The target is the Tox-SHH domain-containing protein of Candidatus Nucleicultrix amoebiphila.

Target sequence: MGEYRHTGGHHVHAKKAFEGHINYDPKKGFSISNEYMKSLGIDHLKVTSTQRRLFGELAKSGKPNTLKEHTRIAVESLVSGGEGKLTYNQARNIVSKSLKSLKAANVKTPTTIPWNS

Starting minibinder: QNKILSKSELSLKAFDVYMQMLDIEYGNLSKKEQKEKIEKIWRELGFDSSKQVKEYLKREYKNYNEENDGGLDAIIYAYDVYKSLN

The two are predicted to dock like this:
Amino acid sequence: MGEYRHTGGHHVHAKKAFEGHINYDPKKGFSISNEYMKSLGIDHLKVTSTQRRLFGELAKSGKPNTLKEHTRIAVESLVSGGEGKLTYNQARNIVSKSLKSLKAANVKTPTTIPWNS
Amino acid sequence: QNKILSKSELSLKAFDVYMQMLDIEYGNLSKKEQKEKIEKIWRELGFDSSKQVKEYLKREYKNYNEENDGGLDAIIYAYDVYKSLN
């Protein structure tokens, strides 16, 4: 896991959330590789599908579009979309590394809710 | 108490520290309120003061391992925010 340009695969915090953010570069976004997910028996499409569903719920909830809410979605998409192959503690460790990456890039807030239509 | 959590205990707390810091930085809190909440985080991690946190970071950074120091990274983030409020 690491920068998308090296790992490919899945952006832990959805890259679409930061479209137009002056400091965000999706090639540097913290990601887990397809090989990593496959080694755990995780279907990447189920992770993304869960992520999309949860962003749809955020859009309808009336809650503010904050990095905290995106971080909750990142954890839940890994655990539920990974069908329990990752524990909550394991997912939280992965997501913490993604938060460190966003903090280091000075990316403090999402610019949009992904898949919001 | 004066028992700073071990590296492994701090690693388990890292996510919780990050989530608290998101509330602190992005909440509608005064500078004083932000400082107080970060000081509460210090106590939860076993630190007596921000001075002790600063000395801990100086000591532990010499042995920093970016693959394994998730707890240290969370403390660095909180300390950087705290420092900016002074």

All structures and changes in binding described here come from prediction, not from measurement.

## Trial 1: F15N

The substitution F15N is predicted to make a worse binder. In the starting design, F15 projects from the binder's first helix against target T71, V75, R92 and V95. With asparagine, the binder can no longer be placed reliably, probably because a small polar amide cannot cover this largely nonpolar patch. The starting sequence remains the working design.

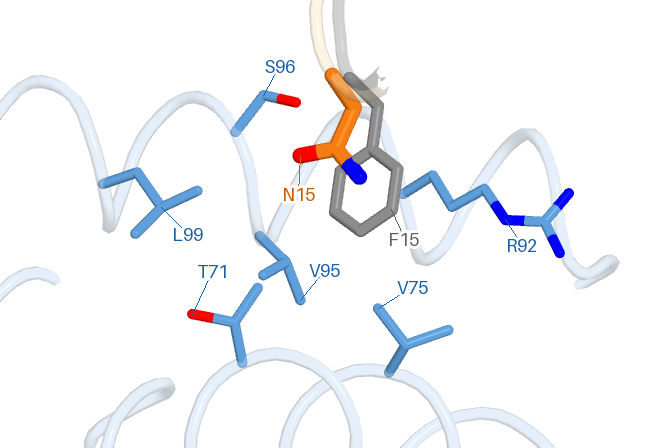
F15N overlaid on the earlier pose, with the old side chain in gray, the new in orange, and target residues including T71, V75, R92 and V95 in blue. The close-ups each come from a single predicted structure, whose polar contacts are dashed; the description keeps to bonds found in a majority of the models.

## Trial 2: F15W/M19V/Y26D

Should F15W/M19V/Y26D be made, recognition of the target is predicted to deteriorate sharply. Besides F15, this replaces M19, which lies against target K68, T71 and R72, and Y26, which rests on target K108 and hydrogen-bonds to its backbone. No dependable complex emerges, and the loss cannot be assigned to any one of these first-helix substitutions. All are discarded.

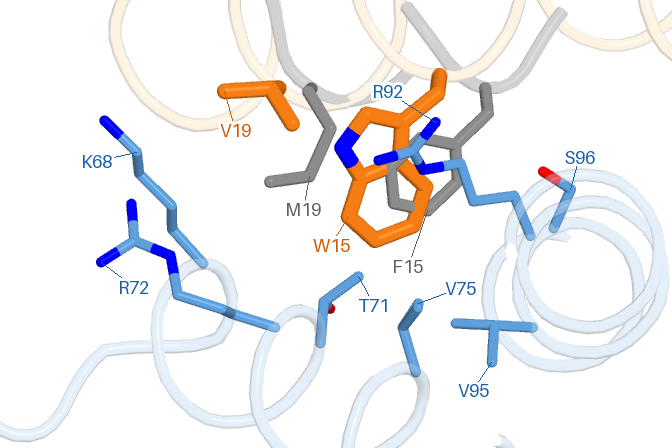
F15W and M19V near target K68, T71, R72, V75 and R92.

## Trial 3: E67R

With E67R, predicted binding stays about where it was. Either side chain at this binder loop position only grazes target K97, which may explain why reversing the charge matters so little. The working design keeps E67.

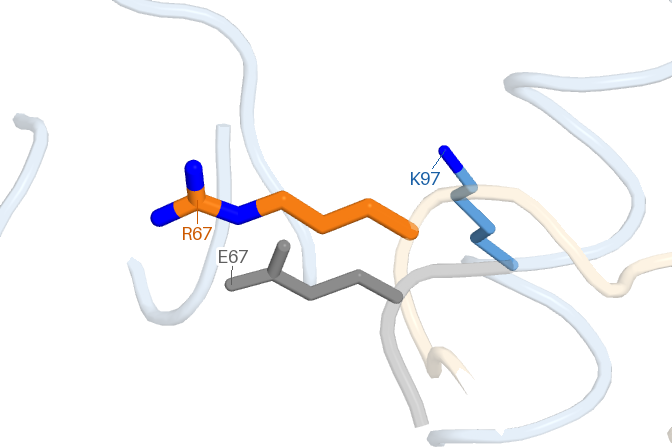
E67R beside target K97.

## Trial 4: M19E

M19E is expected to give a poorer binder and is dropped. Glutamate might seem a good partner for target K68 and R72, but the variant's position on the target becomes uncertain. The methionine probably uses the hydrocarbon stems of those side chains, together with target T71, as a nonpolar surface.

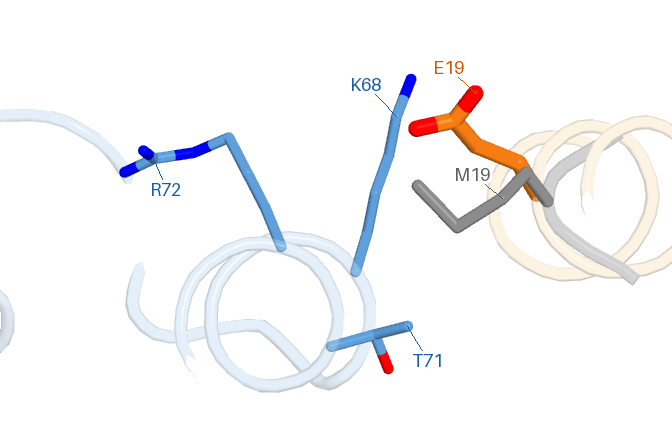
M19E among target K68, T71 and R72.

## Trial 5: Y77D

If Y77D is made, modelled recognition continues essentially unaltered. Y77, in the binder's fourth helix, leans on target K103; aspartate keeps that contact and adds a salt bridge. The charge pairing may simply offset the loss of the ring, and the working design stays as it is.

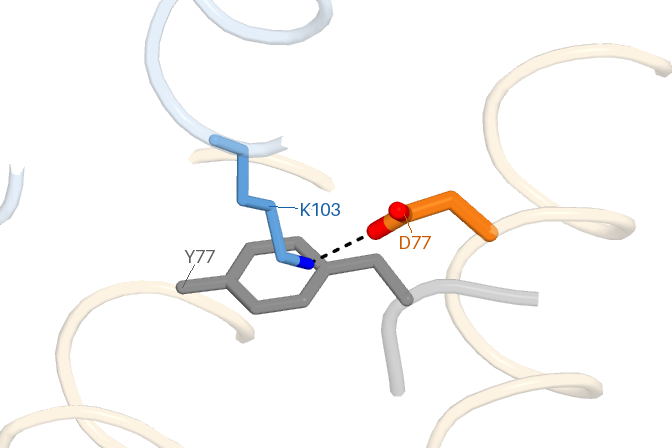
Y77D beside target K103.

## Trial 6: Y26E

With Y26E, predicted binding goes up. Position 26 leaves target K108 to lie against T66 and hydrogen-bond to the backbone of L67 and K68. These target residues begin a helix, where exposed amide groups would plausibly welcome a carboxylate. Elsewhere, binder L22 gains contact with target L99, while binder M19 loses target R72. The variant becomes the working design.

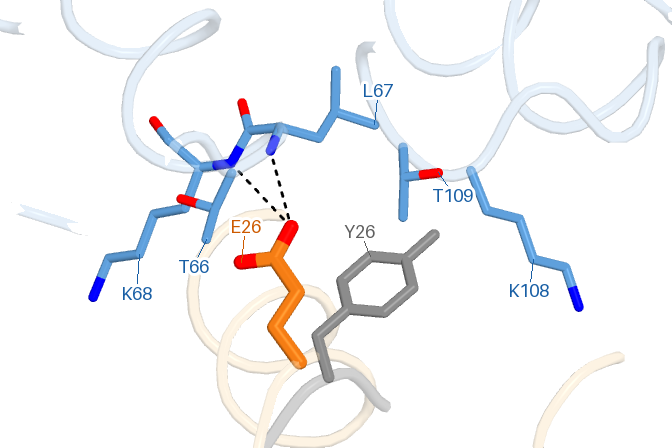
Y26E with target T66, L67, K68 and K108.

## Trial 7: L12A/Y18F/Y77D

L12A/Y18F/Y77D is predicted to yield a better binder and is carried forward. In the first helix, position 12 has no persistent target contact before or after, and F18 covers target S96 and L99 as tyrosine did. Position 77, by now hydrogen-bonded to target K103, trades that bond for a salt bridge, and binder E25 gains a salt bridge to target K108. Y77D alone was neutral in an earlier background, and no single substitution can be credited here.

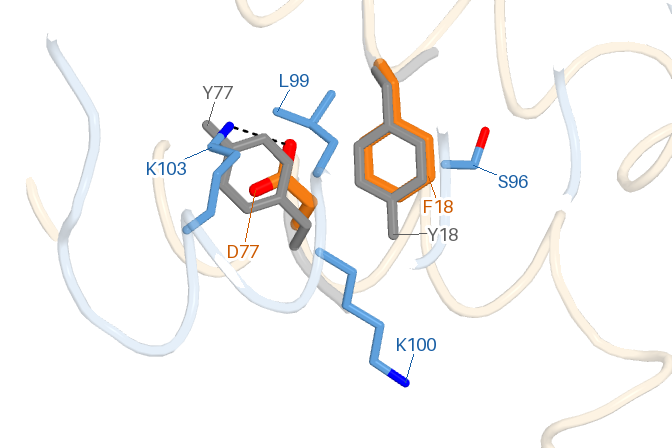
Y18F and Y77D with target S96, L99, K100 and K103.

## Trial 8: F15S

Should F15S be introduced, recognition is expected to deteriorate severely. The ring that lay against target T71, V75 and R92 is gone, and no trustworthy binding arrangement is found. Like asparagine, serine seems too small and polar for this patch, so F15 stays.

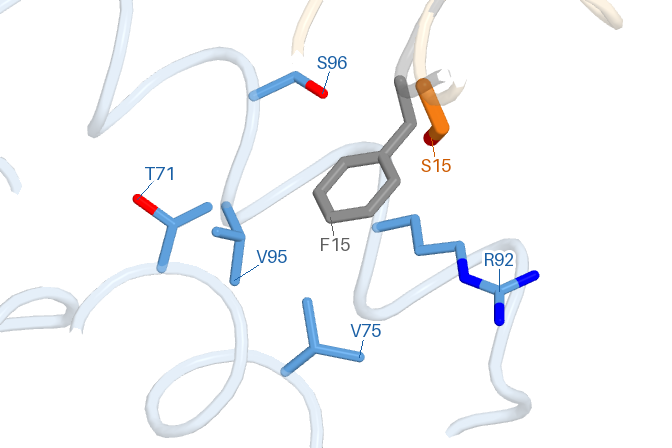
F15S overlaid on the earlier pose, near target T71, V75 and R92.

## Trial 9: A14K

For A14K, computed binding rises. Alanine at this first-helix position makes no lasting contact with the target, whereas lysine hydrogen-bonds to target N93. The longer side chain appears to extend the interface without disturbing it, and K14 joins the working design.

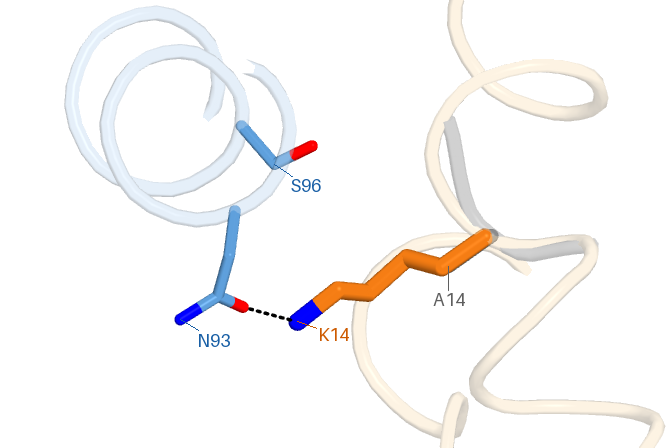
A14K near target N93 and S96.

## Trial 10: E26D

E26D is predicted to make a weaker binder and is not kept. Aspartate preserves the charge but only brushes target T66 and loses the hydrogen bonds to the backbone of target L67 and K68. Being shorter by a methylene group, it probably cannot reach them.

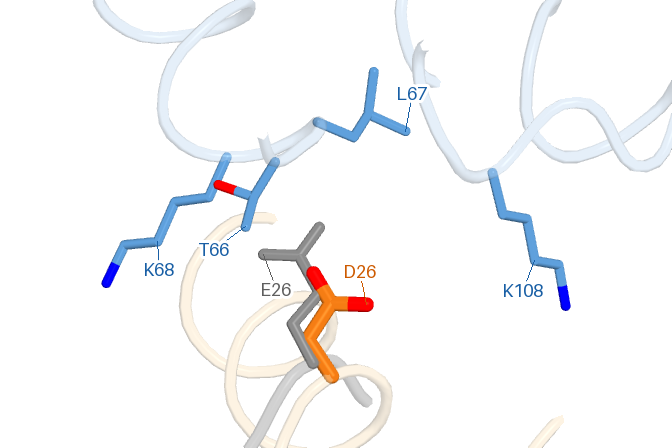
E26D with target T66, L67 and K68.

## Trial 11: D23P

If D23P is made, predicted recognition deteriorates greatly. The salt bridge to target K68 disappears, and binder E26 loses its hold on target T66 and the K68 backbone. Proline, which lacks an amide hydrogen, may also distort the first helix. A new backbone hydrogen bond between binder E67 and target K97 does not compensate, and D23 is retained.

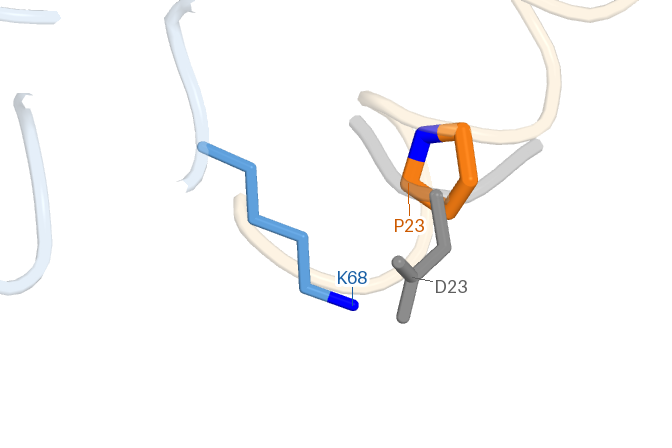
D23P beside target K68.

## Trial 12: D73E

With D73E, modelled binding falls steeply. Both acids at this fourth-helix position lie against target K100 and form a salt bridge with it, although binder K14 now loses its hydrogen bond to target N93. The extra length may shift the binder, but the contacts do not explain so large a loss. The working design keeps D73.

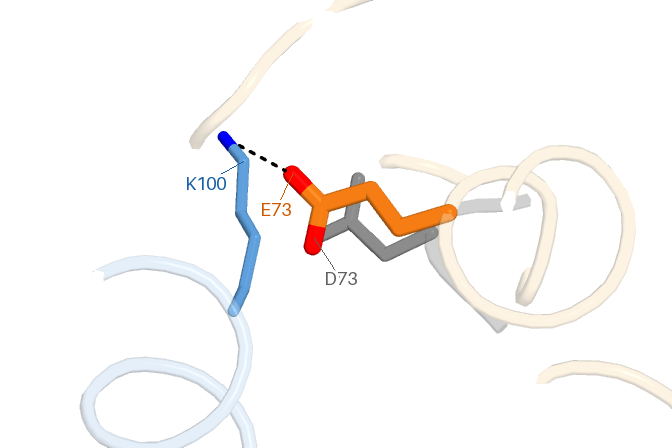
D73E beside target K100.

## Trial 13: L22T/E25Q/D73N

L22T/E25Q/D73N is expected to produce a far worse binder and is rejected. It replaces the leucine lodged against target L67, K68 and L99, and neutralizes both E25, paired with target K103 and K108, and D73, paired with target K100. The complex can no longer be modelled reliably; lost packing, lost charge or both could be responsible.

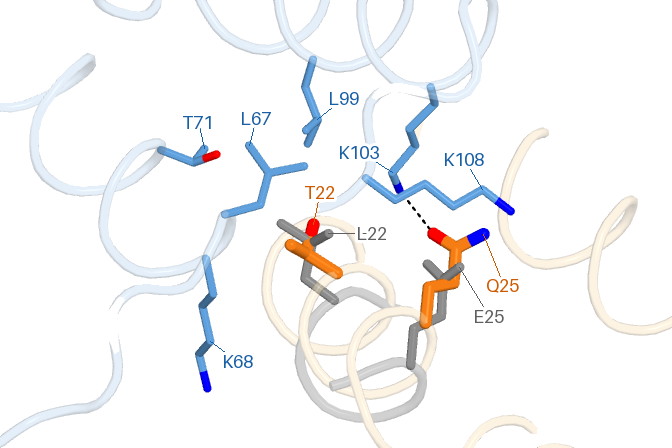
L22T and E25Q with target L67, K68, L99, K103 and K108.

## Trial 14: F15L

Should F15L be made, recognition is predicted to deteriorate. Leucine keeps target T71 and R92 but exchanges V75 for V95 and S96. Binder K14, D16 and F18 gain contacts with target S96, R92 and K100, respectively, yet binder E26 loses target T66 and its backbone hydrogen bonds. The smaller side chain may let the helix settle differently, at the expense of its far end. F15 is retained.

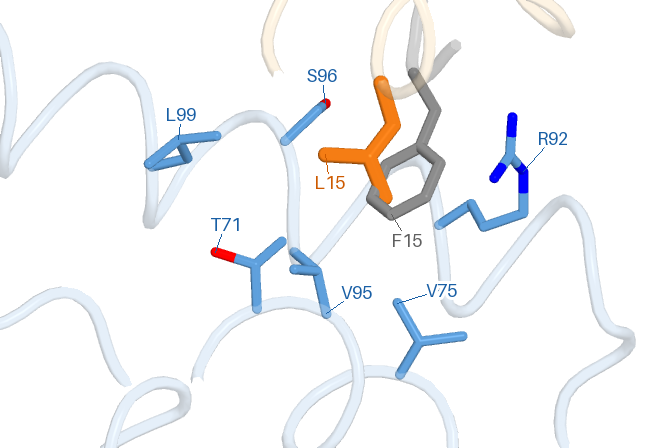
F15L among target T71, V75, R92, V95 and S96.

## Trial 15: F15A/D23V/E26D

For F15A/D23V/E26D, predicted binding drops heavily, and no convincing complex remains. The variant removes the ring from target T71, V75 and R92, takes away the charge paired with target K68, and shortens the acid that reached the target backbone. Each position has proved sensitive before, but their shares cannot be separated, and none of the substitutions is kept.

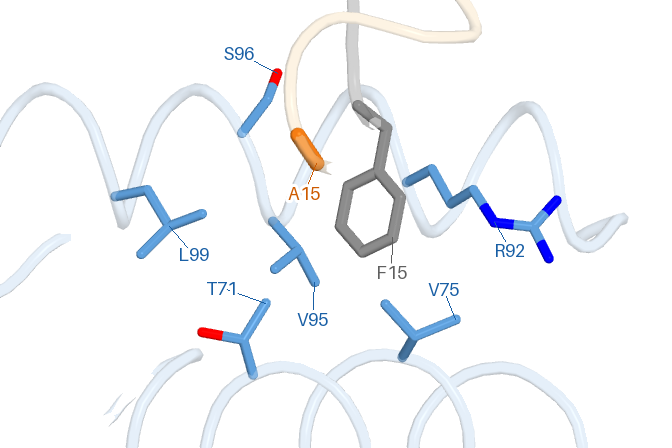
F15A near target T71, V75 and R92.

## Trial 16: K14R

K14R is predicted to be a roughly neutral change. Arginine lies against target S96 instead of hydrogen-bonding to target N93, apparently an even trade. The working design keeps lysine.

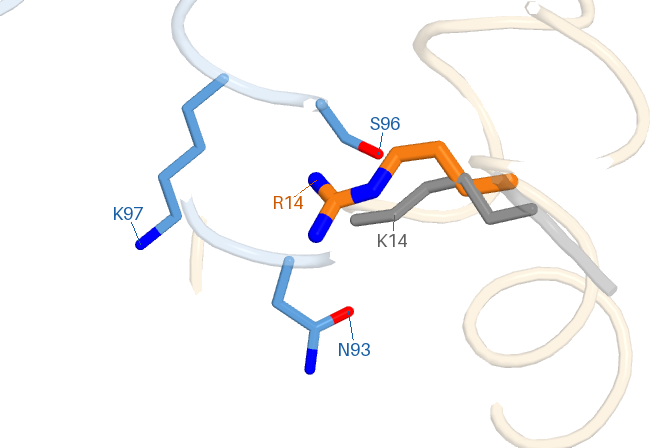
K14R near target N93, S96 and K97.

## The final design and what the target favors

The best design is that of trial 9, carrying L12A/A14K/Y18F/Y26E/Y77D. It is predicted to bind far better than the starting design, and its interface is modelled with confidence.

Final sequence: QNKILSKSELSAKKFDVFMQMLDIEEGNLSKKEQKEKIEKIWRELGFDSSKQVKEYLKREYKNYNEENDGGLDAIIDAYDVYKSLN

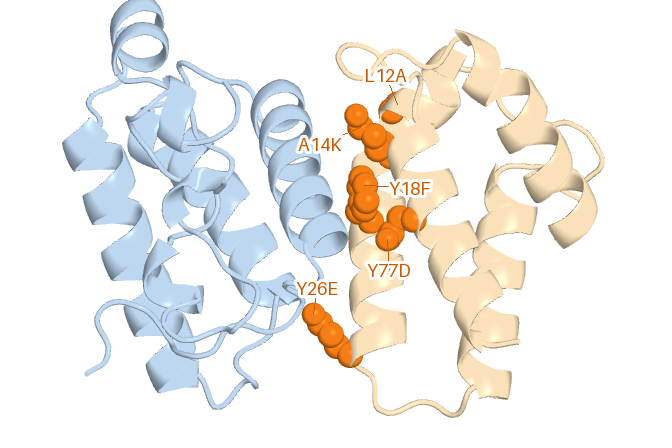
The final complex, with the target in pale blue, the binder in pale orange, and side chains that differ from the start as orange spheres.

The predictions favor a binder whose first helix presents a nonpolar face, built from F15, F18, M19 and L22, to the target surface around L67, T71, V75 and L99. Phenylalanine is the best residue tried at position 15, and methionine is preferred to glutamate at 19. At position 14, a long basic side chain, lysine or arginine, reaches target that alanine misses.

Around this core, the predictions favor acids facing the target's lysines: binder D23 with K68, E25 with K103 and K108, and D73 with K100, to which binder Y64 also hydrogen-bonds. Binder D77 and E67 pair with target K103 and K97 in the final model, although single substitutions at those positions make little difference. Length matters as well as charge, with glutamate favored at 26, where it reaches the target backbone, and aspartate at 73. The changes to avoid are smaller or polar residues at 15, proline at 23, swapping one acid for the other at 26 or 73, and removing nonpolar contact and charge together.